Mutating an antibody against a Coriobacteriia oxidoreductase

The starting design is an antibody Fv, a heavy chain (HC) paired with a light chain (LC), modelled against an oxidoreductase from Coriobacteriia.

Target: MADQKYALLVDYTYFSGNHAAEIACKEELGLPLDQFGIKEVEVGPFRKAEGSDGDAWEWFYIPCPTSIFSEHWGTGGDKAGQRPLAVQVEESASMYYGTLEEMQAKMAEFDRPMVLFQL

Starting design: VH: EVQLVQSGAEVKKPGDSLKISCKGSGYTFTDYFIGWVRQKPGKGLEWMGIILIGFNMIRYSPSSLGQVSISVDKSISTAYLQWSSLKASDTAMYYCARLPAENEKISAPDHYDYWGQGTLVTVSS VL: QSVLTQPPSVSAAPGQKVTISCSGSNSNIESNYVSWYQQLPETAPKLLIYEDDKRPSGIPDRFSGSKSGTSATLGITGLQTGDEADYYCGTFIIRLFEFVFGTGTKVTVL

Here is the predicted structure of the unmutated complex.
């Protein structure tokens, strides 16, 4: 269907933040060093749950798709419906790609928090 | 100067579709989260979900997931809350509100600093 | 779903102090910043306190916030008839990307 909508679904609680998804997307698209298909965005800082110790801070990373990613894997993109390399390189199964309907259904299945990116 | 202006009150019947809007002005719309909050008659505030406009990143509350859709039209600085089939239990005041974020980073945004005026949705047979 | 529990109501005479508790857990209040909101009758909520104890510009210093362990407290000194409203605590649980509001407290000025 020519107007099929797509989404990226991220379980950021398992995401490593090692920049593999950023690099994989740059290589797949041949992007210059200063452009990103996936941008890993730092989330934080916040205190660890049980610490009153001011030294106990943590951060984590969310792999956010840019407009470049959406141009290729969103509706009408040249890679629409094709599994991104960034999703393939994530060994912890922290990223999923598919139709918007499929990703919403998958989001409802998880017992952990997920964020949804409409492409 | 910062404003969130919501669409007007709605009177609907069960099974109707509805899309309500929240237009932001006086700031760079794409740099911020917009949250949706409902308040059923005589009840407290209930968080429904949030969208980070610049990335179309959406998180729903457990009670809202599968029940409503959050979306945005960046070209007109407008966020939406949409039902495909309203229920009488959807009767409520709906607020949009801005959740602060740092530019280019998702910091721990822990408060709503600006609120829309609310949209009253009444669903009755 | 996380629940932040507040007393349903508190009351005091003009000029007195009230406090409003917000009880949660180590996964919400203890680990994350708390904010407080005032909702005057038939109006949208308004931010009173953010980051546990900070006041935005325009909020008088008779409103104060504090947090200890899994509980947060809003204090209102010099109570005025214009303070009669509903008050909500809230926290954004960044690890869940979920915001949760407290159950709400109605302040009555006697």
């Amino acid at each position: 269907m020519a107007d099929q909508k797509y989404a990226l679904l991220v379980d950021y609680t398992y995401f490593s933040g090692n920049h593999a998804a950023e690099i994989a997307c740059k290589e797949e698209l041949g992007l210059p060093l200063d452009q990103f298909g996936i941008k890993e965005v730092e989330v934080g800082p916040f205190r660890k749950a049980e610490g009153s110790d001011g030294d106990a801070w943590e951060w984590f990373y969310i792999p956010c798709p840019t407009s470049i990613f959406s141009e290729h894997w969103g509706t009408g993109g040249d890679k629409a419906g094709q599994r991104p390399l960034a999703v393939q390189v994530e060994e912890s199964a922290s990223m999923y790609y598919g139709t918007l309907e499929e990703m919403q259904a998958k989001m409802a299945e998880f017992d952990r928090p997920m964020v949804l990116f409409q492409l | 100067e910062v404003q969130l202006v919501q669409s007007g009150a709605e009177v609907k019947k069960p099974g109707d579709s509805l899309k309500i809007s929240c237009k932001g002005s006086g700031y760079t719309f794409t740099d911020y989260f917009i949250g949706w909050v409902r308040q059923k008659p005589g009840k407290g505030l209930e968080w429904m979900g949030i969208i980070l406009i610049g990335f179309n990143m959406i998180r729903y509350s457990p009670s809202s997931l599968g029940q409503v859709s959050i979306s945005v039209d960046k070209s007109i600085s407008t966020a939406y809350l949409q039902w495909s089939s309203l229920k009488a239990s959807d009767t409520a005041m709906y607020y949009c509100a801005r959740l602060p974020a740092e530019n280019e980073k998702i910091s721990a945004p822990d408060h709503y600093d600006y609120w829309g005026q609310g949209t009253l949705v009444t669903v009755s047979s | 779903q996380s629940v932040l529990t507040q007393p349903p109501s508190v009351s005091a005479a003009p000029g007195q102090k009230v406090t409003i508790s917000c009880s949660g857990s180590n996964s919400n209040i203890e680990s994350n910043y708390v904010s407080w909101y005032q909702q005057l009758p038939e109006t949208a909520p308004k931010l009173l306190i953010y980051e546990d104890d900070k006041r935005p510009s325009g909020i008088p210093d008779r409103f104060s916030g504090s947090k200890s362990g899994t509980s947060a407290t809003l204090g209102i000194t010099g109570l005025q008839t214009g303070d009669e409203a509903d008050y909500y605590c809230g926290t954004f649980i960044i690890r869940l990307f979920e915001f949760v509001f407290g159950t709400g407290t109605k302040v009555t000025v006697l």

Numbering is sequential along each chain, and residues without an HC or LC label are the target's. HC CDR-H2 lies along the strand from Met114 to Gln118, pairing backbones with it. CDR-H3 meets Val41, Glu42 and Val43, while LC CDR-L3 reaches Tyr12, Phe46 and Glu58. All structures and outcomes here come from computer prediction, with nothing measured at the bench. Each candidate is compared with the parent sequence, the best design up to that point.

(1) HC p.Phe55His and HC p.Arg59Asn replace a ring resting against Cys64, Pro65 and Phe117, and an arginine that hydrogen-bonds to the Met114 backbone. The pair is predicted to be damaging. No reliable binding pose emerges, so the loss of nonpolar surface and of arginine's reach are only suspects.

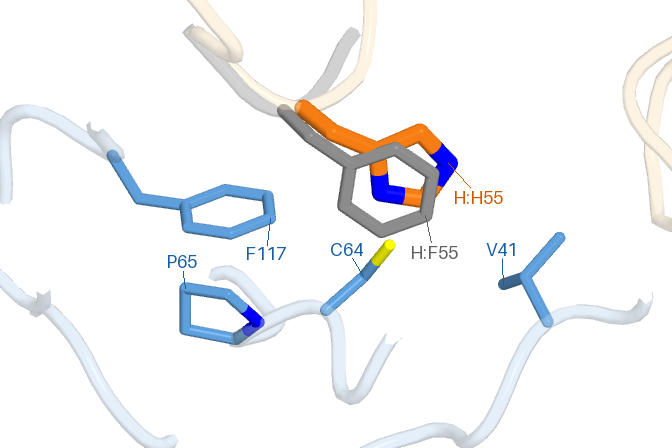
HC p.Phe55His overlaid on the parent pose near Val41, Cys64, Pro65 and Phe117, with the old side chain gray, the new orange and target residues blue. In every panel, a dashed line is a polar contact in that particular model; the text goes by what most predictions agree on, which may be fewer bonds.

(2) HC p.Phe55Tyr alters the same ring, alongside LC p.Asn26Ile at a position without lasting target contact. This candidate is predicted to be advantageous and becomes the parent sequence. HC Tyr55 keeps Cys64 and Phe117, LC Ile26 stays clear, and HC Lys105 gains a hydrogen bond to the Gly44 backbone. Tyrosine preserves a large aromatic face, but neither mutation can be credited alone.

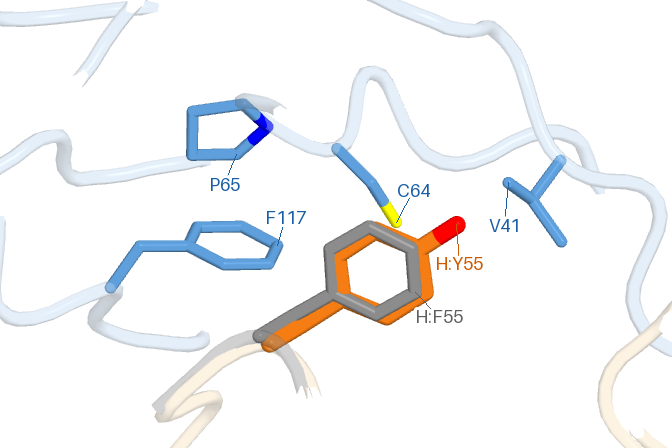
HC p.Phe55Tyr with Val41, Cys64, Pro65 and Phe117.

(3) HC p.Glu102Gly changes a noncontacting residue, and LC p.Arg95Lys an arginine that salt-bridges Glu58 but sits near positively charged Arg47. The result is predicted to be advantageous, and both carry forward. LC Lys95 only grazes Tyr12 and Pro113, while HC Lys105 trades its Gly44 bond for a Glu42 salt bridge. Reduced repulsion may help, as may a more flexible CDR-H3.

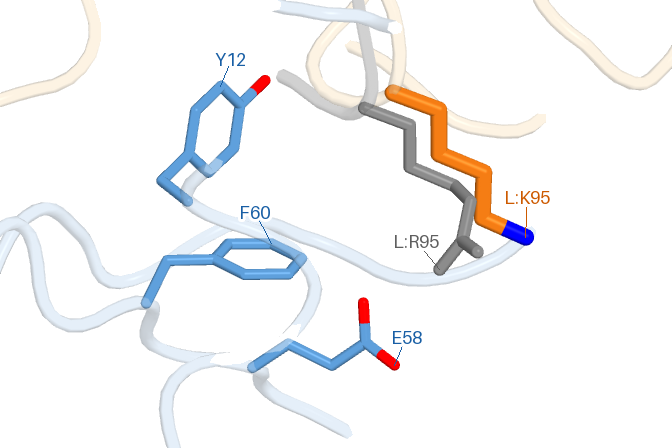
LC p.Arg95Lys with Tyr12, Glu58 and Phe60.

(4) Here HC p.Leu52Tyr, at a noncontacting position, joins HC p.Ala108Ser and LC p.Tyr33Phe, whose old residues touch Phe46 and Trp57 respectively. The trio is predicted to be advantageous and is kept. HC Tyr52 makes no stable contact, HC Ser108 brushes Gly44 through Phe46, and LC Phe33 retains Trp57. HC Tyr55 adds Pro65 and Thr66, so the benefit may be indirect.

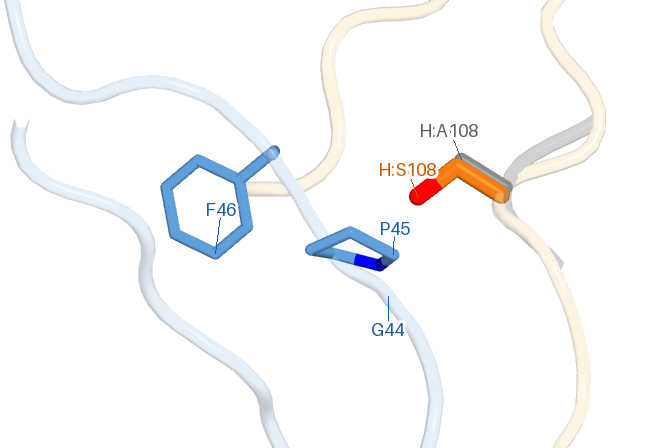
HC p.Ala108Ser with Gly44, Pro45 and Phe46.

(5) HC p.Ser108His replaces that serine, and LC p.Leu96Ile a leucine skimming Tyr12 and Pro113. Together they are predicted to be damaging. HC His108 settles against Pro45 and LC Ile96 against Pro113, and these closer contacts leave the decline unexplained.

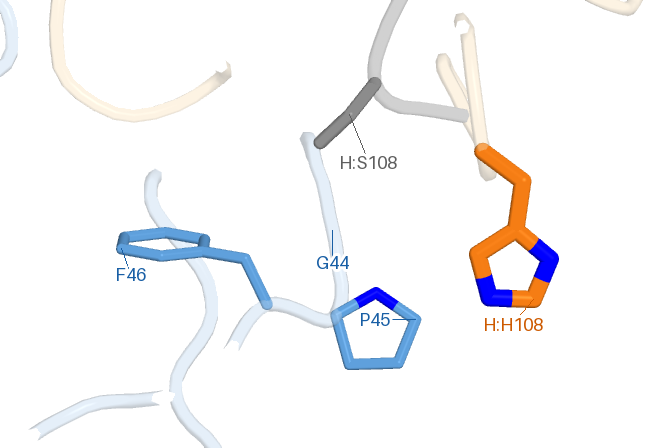
HC p.Ser108His with Gly44, Pro45 and Phe46.

(6) HC p.Arg59Gly affects contacts with Met107 and the Met114 backbone, while LC p.Phe97Glu replaces a ring lying against Tyr12 and Val115. The combination is predicted to be damaging. HC Gly59 loses touch, LC Glu97 meets only Pro113, and LC Ile94 releases Tyr12, Phe46 and Phe60. A carboxylate probably suits this hydrophobic patch poorly, though the missing arginine could matter as much.

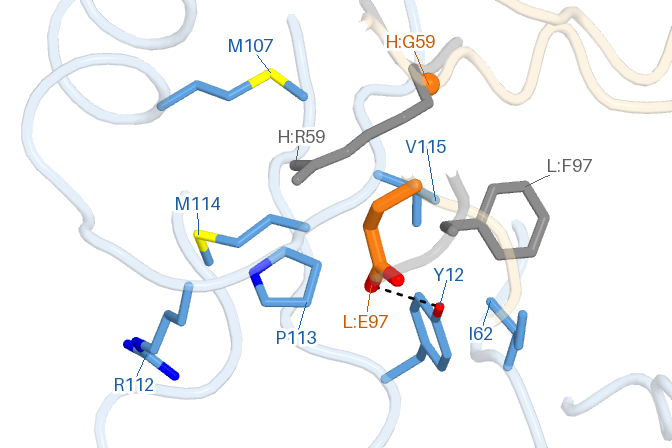
LC p.Phe97Glu and HC p.Arg59Gly with Tyr12, Ile62, Met107 and Arg112 through Val115.

(7) HC p.Tyr55Asp, LC p.Leu96Glu and LC p.Phe97Leu change the ring spanning Val41, Cys64 and Phe117, the leucine near Pro113, and the ring beside Tyr12. This set is predicted to be severely damaging, with no dependable pose. Exchanging aromatic surface for smaller side chains and adding negative charge at largely nonpolar sites is a plausible cause.

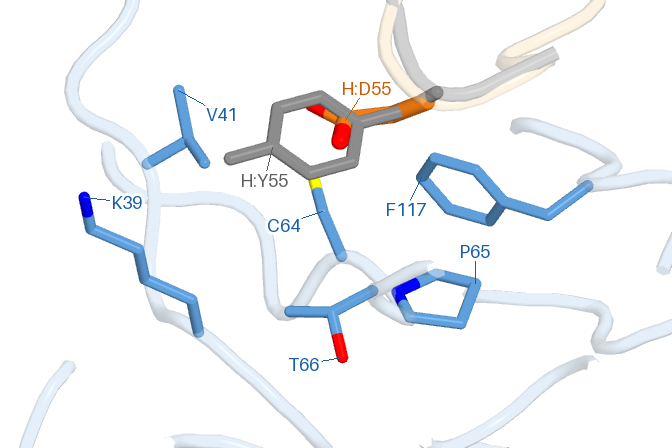
HC p.Tyr55Asp with Val41, Cys64, Pro65, Thr66 and Phe117.

(8) HC p.Ser107Gly and LC p.Ser31Arg replace serines that lightly touch Gly44 and the Phe46 to Ala49 loop, respectively. Their effect is predicted to be damaging. LC Arg31 makes a backbone hydrogen bond with Ala49, but HC Gly107 loses contact and HC Tyr55 leaves Pro65, Thr66 and Phe117. Extra flexibility in CDR-H3, or another positive charge near Arg47, might be responsible.

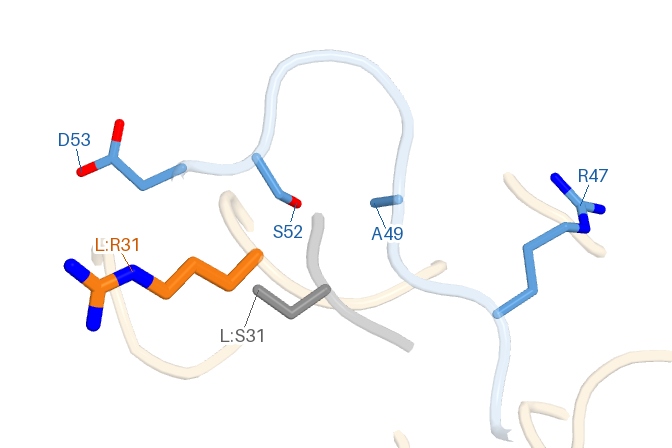
LC p.Ser31Arg with Arg47, Ala49, Ser52 and Asp53.

(9) HC p.Leu99Met, at a noncontacting position, accompanies HC p.Lys105Glu and HC p.Ile106Thr. The lysine salt-bridges Glu42, and the isoleucine covers Val41 and Val43 while pairing backbones with Glu42 and Gly44. The candidate is predicted to be damaging. The pose moves, and none of the new residues holds the target. Charge reversal opposite Glu42 and a smaller, more polar neighbor probably release this stretch.

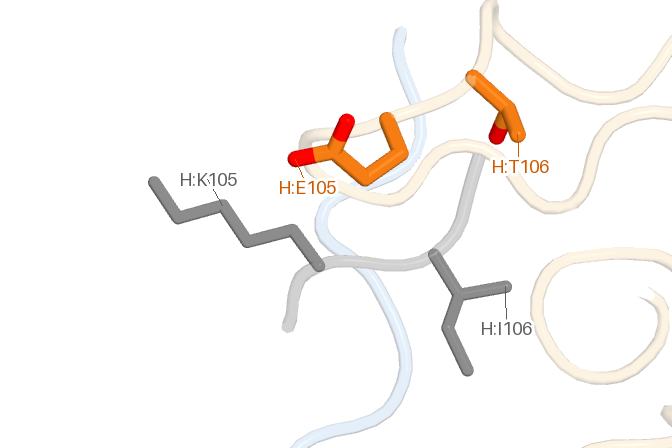
HC p.Ile106Thr and HC p.Lys105Glu, with the parent overlaid on the new pose and no target residue near enough to draw.

(10) HC p.Ser108Arg and LC p.Ser31Ile change serines skirting the Phe46 loop, and LC p.Phe97Leu changes the ring against Tyr12 and Val115. These mutations are predicted to be damaging. HC Arg108 and LC Ile31 make only glancing contacts, while LC Leu97 keeps Tyr12 but loses Val115. Leucine may be too small to span the patch.

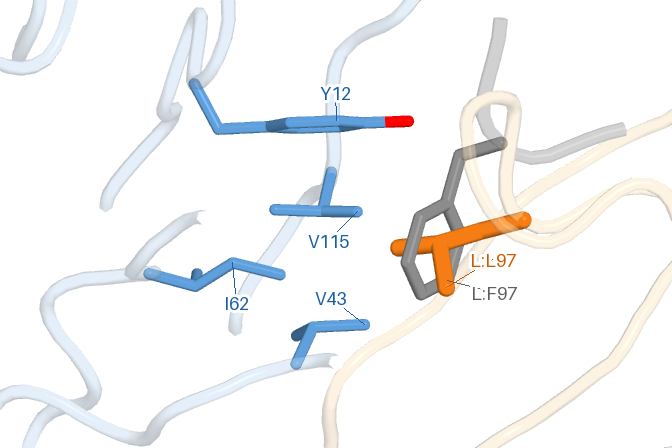
LC p.Phe97Leu with Tyr12, Val43, Ile62 and Val115.

(11) HC p.Lys105Glu revisits the partner of Glu42, and LC p.Phe97Lys the ring beside Tyr12 and Val115. The pairing is predicted to be strongly damaging, and the antibody cannot be placed with confidence. Repulsion from Glu42 and a charge in the hydrophobic patch could both contribute.

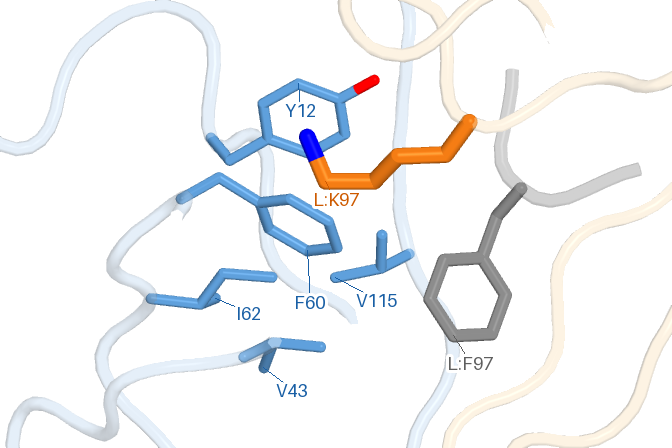
LC p.Phe97Lys with Tyr12, Val43, Phe60, Ile62 and Val115.

(12) HC p.Arg59Ser replaces the arginine touching Met107 and Met114, and LC p.Ser31Gly the serine grazing Phe46, Arg47 and Ala49. This candidate is predicted to be highly damaging. Neither new residue maintains contact, and HC Ile58 loses its hold on the side of Gln118. Serine likely cannot reach the Met114 backbone, although the glycine's share is unknown.

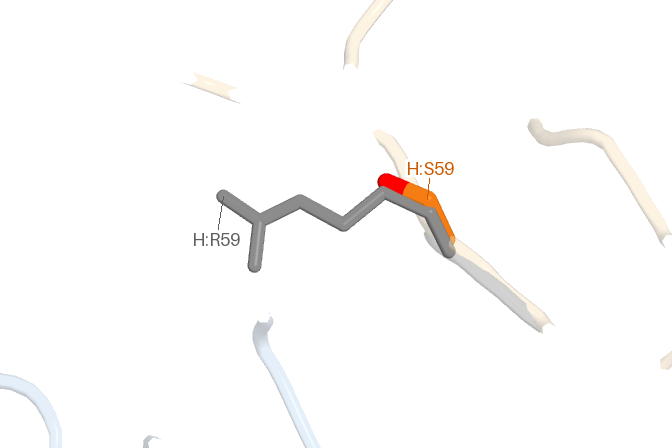
HC p.Arg59Ser, with the parent overlaid on the new pose and no target residue within drawing range.

(13) HC p.Ser107Pro changes the serine brushing Gly44, and HC p.Asp110Asn an aspartate without stable contact. The two are predicted to be advantageous and enter the parent sequence. In a shifted pose, HC Pro107 nestles against Pro45, Arg47 and Trp57, while HC Asn110 touches Phe46 and hydrogen-bonds to the Arg47 backbone. HC Phe33 also reaches Phe46, though HC Tyr55 gives up Pro65, Thr66 and Phe117. Proline may stiffen CDR-H3 into a shape that fits this target loop.

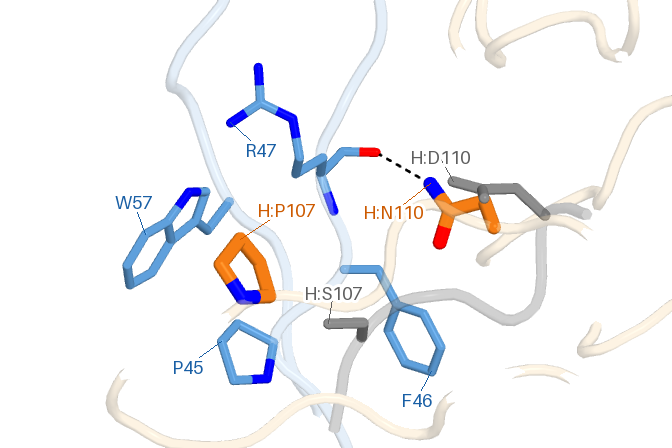
HC p.Ser107Pro and HC p.Asp110Asn, with the parent overlaid on the new pose, beside Pro45, Phe46, Arg47 and Trp57.

(14) LC p.Lys95Leu replaces a lysine that now salt-bridges Glu58, and LC p.Phe97Met a ring now surrounded by Tyr12, Val43, Phe46, Phe60, Ile62 and Val115. The change is predicted to be damaging. LC Leu95 keeps a backbone hydrogen bond to Tyr12 but loses the salt bridge, and LC Met97 retains only Tyr12 and Phe60. A flexible methionine probably fills the pocket less well.

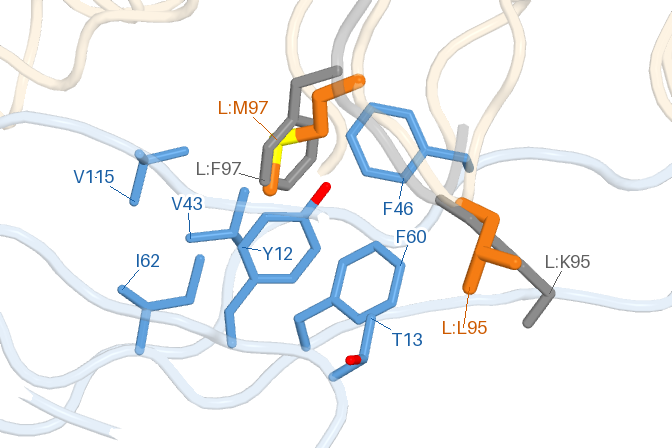
LC p.Phe97Met and LC p.Lys95Leu with Tyr12, Val43, Phe46, Phe60, Ile62 and Val115.

Candidate 13 is the best overall. It accumulates the mutations of candidates 2, 3, 4 and 13, has a confidently modelled interface, and is predicted to be far better than the start.

Final design: VH: EVQLVQSGAEVKKPGDSLKISCKGSGYTFTDYFIGWVRQKPGKGLEWMGIIYIGYNMIRYSPSSLGQVSISVDKSISTAYLQWSSLKASDTAMYYCARLPAGNEKIPSPNHYDYWGQGTLVTVSS VL: QSVLTQPPSVSAAPGQKVTISCSGSISNIESNFVSWYQQLPETAPKLLIYEDDKRPSGIPDRFSGSKSGTSATLGITGLQTGDEADYYCGTFIIKLFEFVFGTGTKVTVL

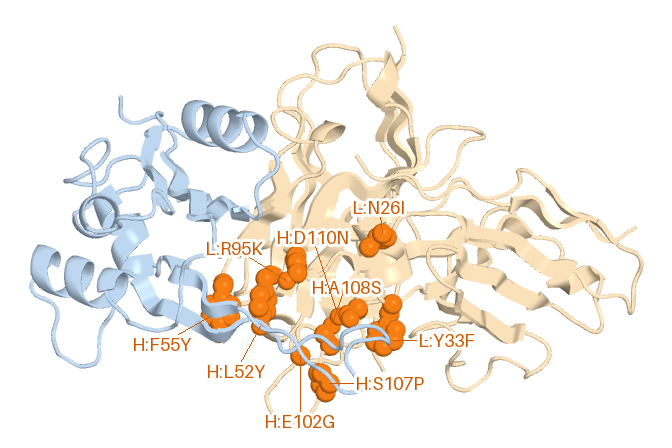
The final complex, with the target pale blue, the antibody pale orange and side chains that differ from the start as orange spheres.

Because mutations always came in groups, single-position preferences remain inferences. The predictions favor phenylalanine at LC 97 in the hydrophobic pocket by Tyr12 and Val115, and tyrosine at HC 55 against Val41 and Cys64. Along the Met114 to Gln118 strand, they favor nonpolar HC Met57, backbone pairing through HC Ile58, and the long, hydrogen-bonding HC Arg59. The loop from Pro45 to Arg47 suits proline, serine and asparagine at HC 107, 108 and 110, while Glu58 suits lysine at LC 95. They disfavor charged or nonaromatic replacements at HC 55 and LC 97, shortening HC Arg59, bulk at HC 108, replacing LC Ser31, and glutamate at HC 105 opposite Glu42.